# Shaping a helical minibinder against a GAF domain

The surface covered by this binder was formed mainly by two helices of the target, with exposed hydrophobic side chains along the middle and charged residues around the rim. The target was a putative signal transduction sensor, a GAF domain protein from Deinococcus deserti, and the binder was a 67-residue design with two helices.

Target sequence: MLSRKSNPTVHEEQRVSMLRSLNIMDTPKERSFDLIAEGLVQLYAVPMALVNFMDGTRQFCKASVGLELQSMPVTQSLCRYALAADDVLIIPDTRLDARSASHPFVIGQPELRFYAGVPIMTEGFRIGTVCILDTQPHAAGEFDLSALTYFAGMVAVTLQARKKNSRSGVDYPPYRVWRTRAEFN

Starting binder: MSKERILKLLQIRDDIDIELFKEFLKDAPNSEDVLEDAREFFKKENESLMKFLDAVERQNKLEEANK

All structures and binding effects described here are computed estimates that would need testing at the bench. Each mutant carried one edit and was compared with the parent sequence, meaning the best design up to that point.

## The Tyr150 patch and the far end of the site

R13L replaced an arginine on the binder's first helix that hydrogen-bonded to target Tyr150 and rested against Met154. Incorporating R13L was predicted to reduce affinity sharply. Leucine made no lasting contact, the binder shifted, and its Ser48 and Lys51 lost interactions with Tyr150 too. The shorter, nonpolar side chain probably could not replace arginine's reach and hydrogen bonding.

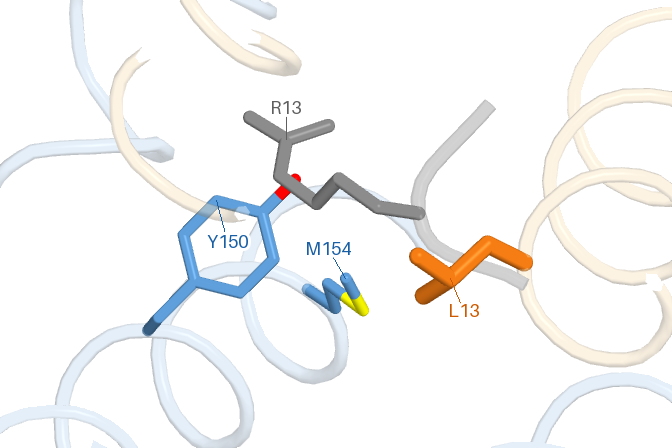
R13L is shown near Tyr150 and Met154, with the old side chain gray, the new one orange and target residues blue. Here and below, any dashes link polar atoms that lie close in one sampled model; only those that persist from model to model count as bonds in the text.

K26E reversed the charge of a first-helix lysine that only grazed target Asn165. The variant bound far worse in the model. Glutamate found no stable partner, and the binder slid, moving its Ile12 from target Glu38, Gly39 and Gln42 to Phe151. The original light contact did little to explain so large an effect.

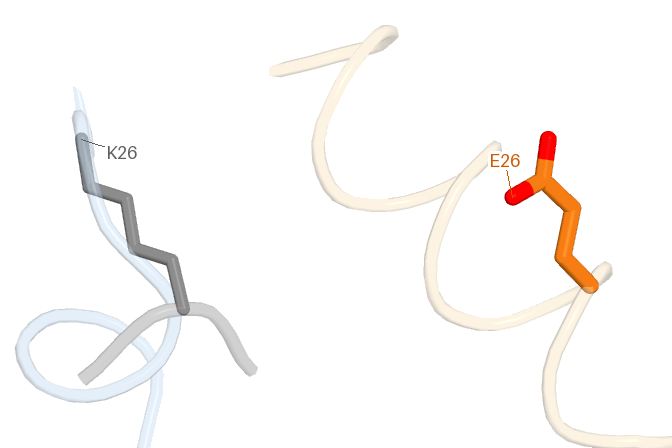
K26E is shown with the old binder laid onto the new pose and no target residue near enough to draw.

V34Q changed a second-helix valine that had no consistent contact with the target. Its predicted binding fell far short of the parent sequence's. Glutamine hydrogen-bonded to the backbone of target Tyr172 and Pro173, but in a different binding pose. Valine may have helped hold the binder's own helices together, a job less suited to a polar side chain.

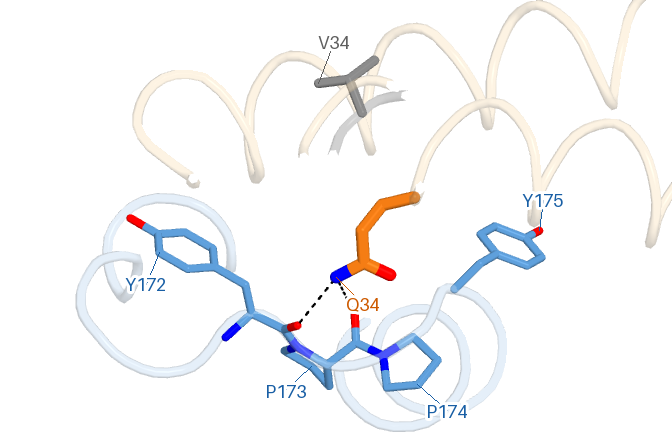
V34Q is shown near target residues Tyr172 through Tyr175, with the old binder laid onto the new pose.

A55L enlarged a second-helix alanine that lightly brushed target Leu43 and Ala147. Its computed effect on binding was favorable. Leucine nestled against Ala147 and Tyr150, probably filling hydrophobic space that alanine had left open. As the pose adjusted, binder Phe41 reached target Tyr175, while binder Arg58 lost its packing on Asp144 and its hydrogen bond to Ser146. This mutant became the parent sequence.

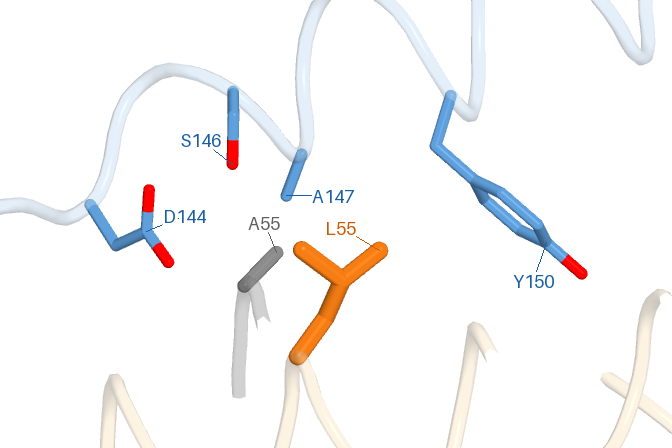
A55L is shown with target Asp144, Ser146, Ala147 and Tyr150.

## The two ends of the first helix

A28V added bulk late in the first helix, where alanine just reached target Tyr172. Incorporating it was predicted to weaken binding severely. No reliable pose emerged, so the new contacts could not be read. Valine branches close to the backbone and suits helices less well than alanine, so it may have disturbed the binder's local shape.

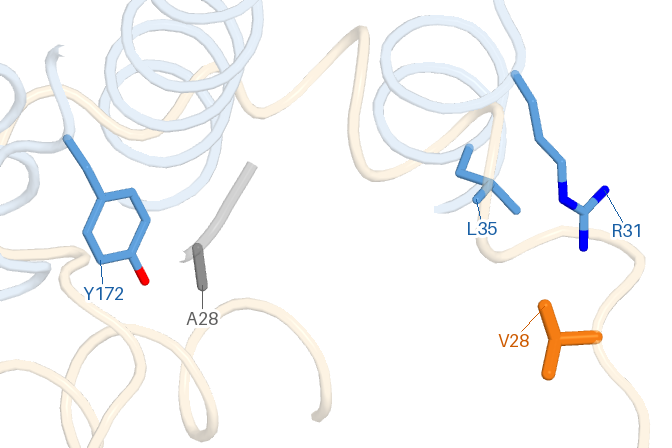
A28V is shown near target Arg31, Leu35 and Tyr172, with the variant laid onto the earlier design's pose.

R5I replaced an arginine near the binder's N-terminus that hydrogen-bonded to the backbone of target Gln42 and Leu43 and lay against Ala45. The variant was predicted to bind far worse. Isoleucine touched Leu43, but the binder adopted a different pose. Backbone carbonyls at the end of a helix are good partners for arginine, and losing those bonds likely released an anchor.

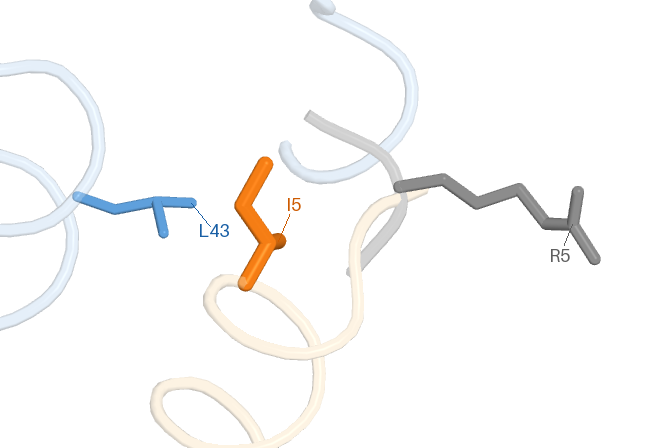
R5I is shown beside target Leu43, with the old binder laid onto the new pose.

K26M put a neutral side chain of similar length in place of the lysine, which in this parent sequence leaned on target Asn165. The mutant greatly underperformed the parent sequence in predicted binding. Methionine held no contact, and the binder's Arg13 and Phe41 lost touch with target Met154 and Tyr175, respectively. Since both acidic and neutral replacements fared badly, lysine's positively charged tip may have mattered.

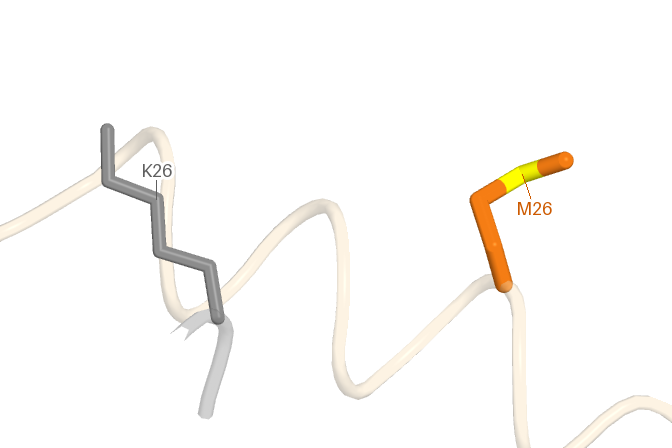
K26M is shown with the old binder laid onto the new pose and no target residue within drawing range.

## The acidic rim and the central helices

N66R lengthened an asparagine near the binder's C-terminus that made only glancing contact with target Glu142. The predicted effect on binding was favorable. Arginine lay along Glu142 and hydrogen-bonded to its backbone, suggesting that a long, positive side chain suited this acidic loop. In the shifted pose, binder Arg58 regained its bond to Ser146 and Asp27 bonded to Asn165, although Ile16, Leu20 and Phe41 lost some packing. The edit joined A55L in the parent sequence.

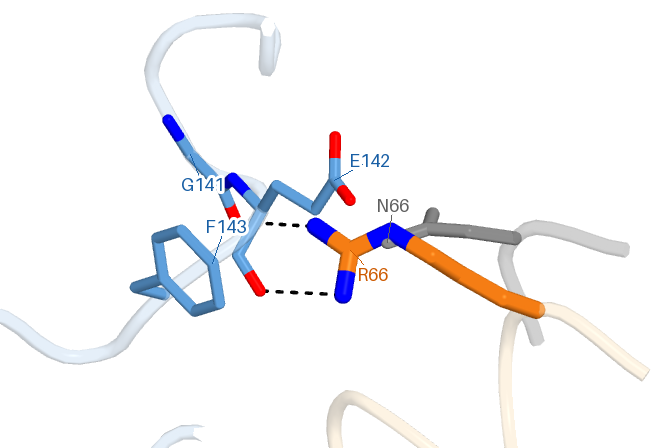
N66R is shown with target Gly141, Glu142 and Phe143.

K8R kept the positive charge at a first-helix position that rested on target Gln42. Incorporating K8R lowered the computed affinity. Arginine kept that contact and added a salt bridge to Glu38, but the binder moved, and its Asp27 and Pro29 lost contacts with target Asn165 and Tyr172. The local gain apparently did not repay these distant losses.

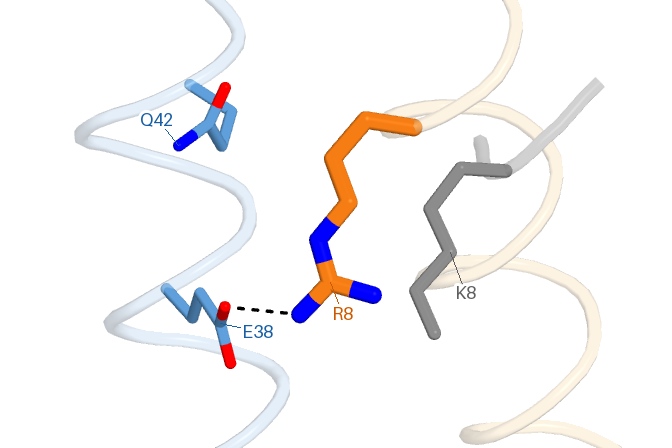
K8R is shown with target Glu38 and Gln42.

L20K introduced a charge midway along the first helix, where leucine sat against target Val157. The variant was modelled as binding far worse. Lysine made no persistent contact, and the binder slipped, pulling its Ile12 off Glu38 and Gln42. Burying a charge against a hydrophobic surface is costly, which probably drove the rearrangement.

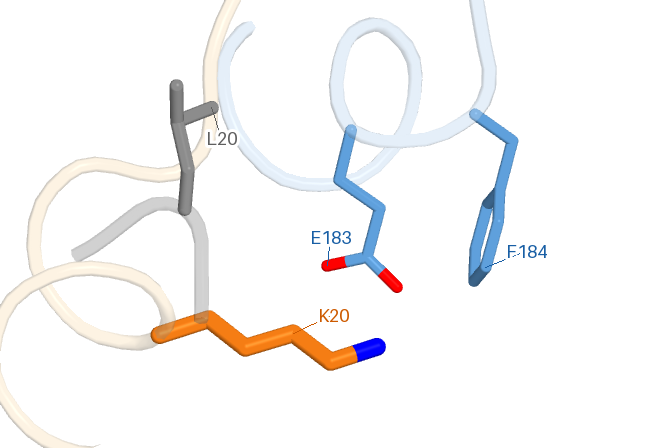
L20K is shown near target Glu183 and Phe184, with the old binder laid onto the new pose.

L62V shortened a second-helix leucine that covered target Phe143 and Asp144. Its predicted binding trailed that of the parent sequence. Valine touched Glu142 and Phe143 instead, and the accompanying shift broke binder Glu23's hydrogen bonds to target Asn165. Leucine's extra length likely set a better spacing against this loop.

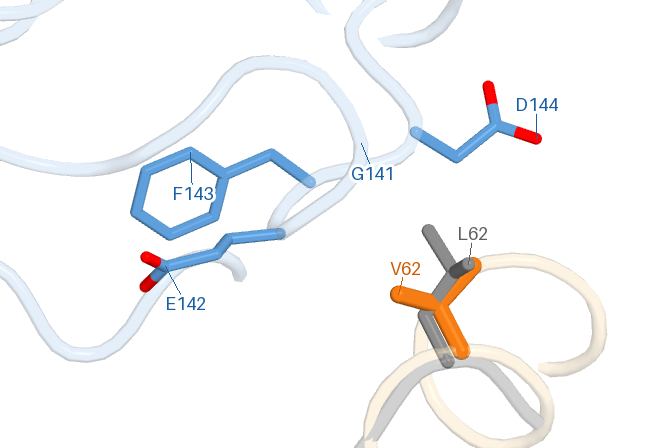
L62V is shown with target residues Gly141 through Asp144.

## Around Lys164 and Leu43

D27N neutralized a first-helix aspartate that formed a salt bridge with target Lys164 and a backbone hydrogen bond to Asn165. The computed effect on binding was essentially nil, and the parent sequence was retained. Asparagine kept the backbone bond and still touched Lys164. The salt bridge seemed dispensable, as is common for charge pairs exposed to water.

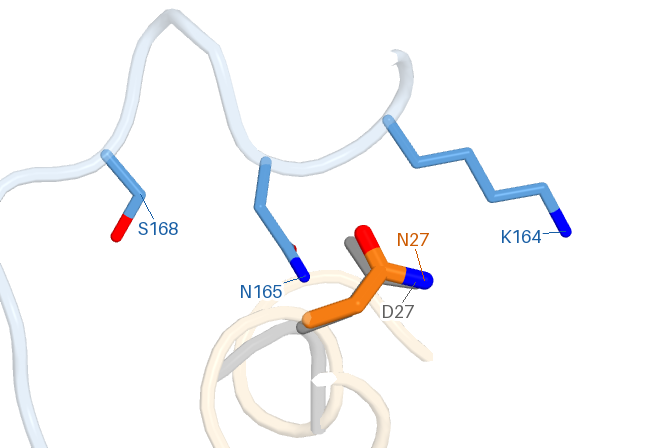
D27N is shown with target Lys164, Asn165 and Ser168.

Q59M replaced a second-helix glutamine that fitted against target Leu43, Tyr44 and Phe143 and hydrogen-bonded to the backbone of Asp144. Incorporating it was predicted to reduce affinity. Methionine touched all four residues but lost the hydrogen bond, and the pose shifted, bringing binder Phe24 and Phe41 onto target Trp178. Despite its hydrophobic walls, this pocket apparently needed a polar group for the backbone at its edge.

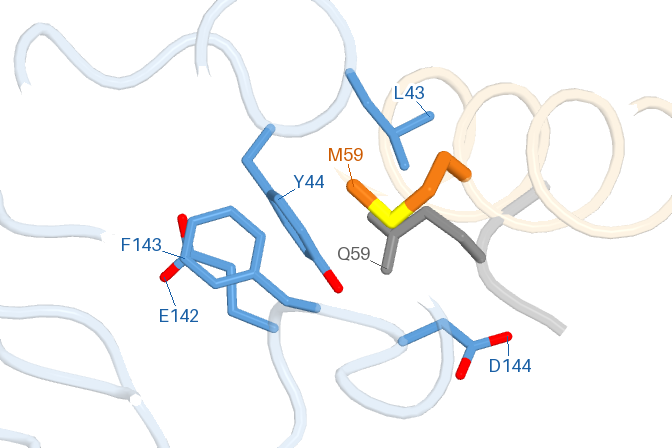
Q59M is shown with target Leu43, Tyr44, Glu142, Phe143 and Asp144.

R5I was then tested in the parent sequence containing Arg66, where Arg5 still bonded to the target's Gln42 and Leu43 backbone and touched Ala45. The variant was predicted to bind far worse here as well. Isoleucine scarcely reached Leu43, and binder Glu19, Leu20 and Glu23 lost contacts farther along the helix, supporting an anchoring role for arginine.

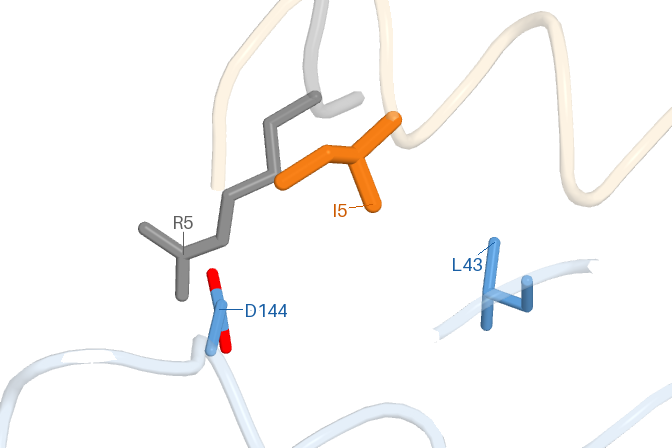
R5I is shown near target Leu43 and Asp144, with the old binder laid onto the new pose.

M1L altered the binder's first residue, a loop methionine that only skimmed target Leu43. Its modelled binding was far weaker than the parent sequence's. Leucine had no stable contact, and the shifted binder lost the contacts its Asp27 and Pro29 had made with Asn165 and Tyr172. The faint original contact left the size of this drop unexplained.

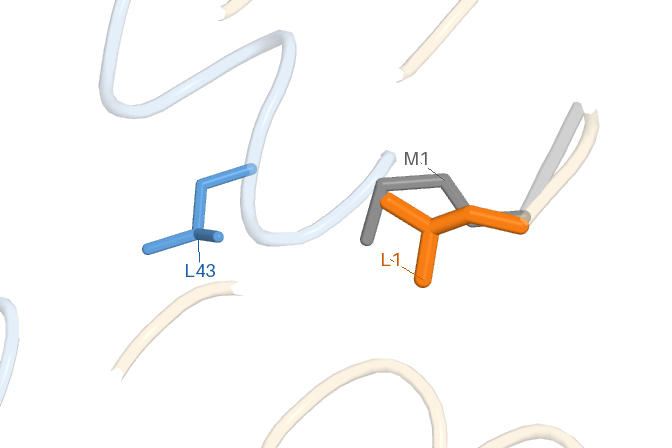
M1L is shown beside target Leu43.

## The interface as a whole

The best design carried A55L and N66R. It was predicted to bind better than the starting binder, with a confidently modelled interface.

Final binder: MSKERILKLLQIRDDIDIELFKEFLKDAPNSEDVLEDAREFFKKENESLMKFLDLVERQNKLEEARK

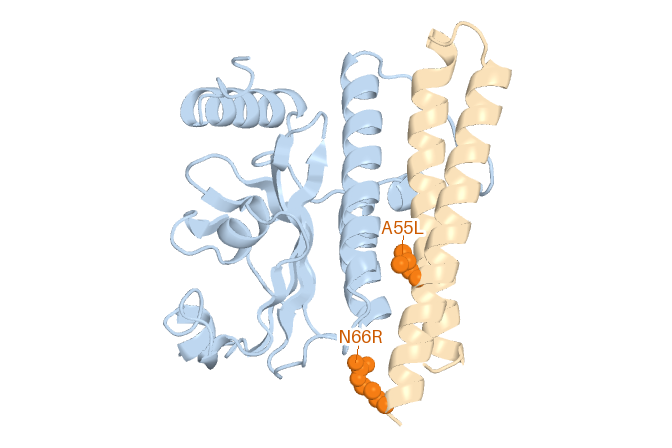
The whole final complex is shown with the target pale blue, the binder pale orange and the side chains that differ from the start as orange spheres.

The predictions favored hydrophobic side chains of sufficient size at three binder positions: Leu55 against target Ala147 and Tyr150, Leu20 against Val157, and Leu62 against Phe143. Around these they favored long polar side chains that donate hydrogen bonds: binder Arg13 to Tyr150, and Arg5, Gln59 and Arg66 to the target's backbone at Gln42 and Leu43, Asp144, and Glu142, respectively. Binder position 27 accepted either aspartate or asparagine.

The predictions disfavored swapping those donors for nonpolar residues, placing a charge at binder position 20 or shortening Leu62. They also favored leaving Met1, Lys8, Lys26, Ala28 and Val34 as they were, however light or absent their contacts. A new salt bridge or hydrogen bond was not enough to improve predicted binding when the rest of the interface fitted less well.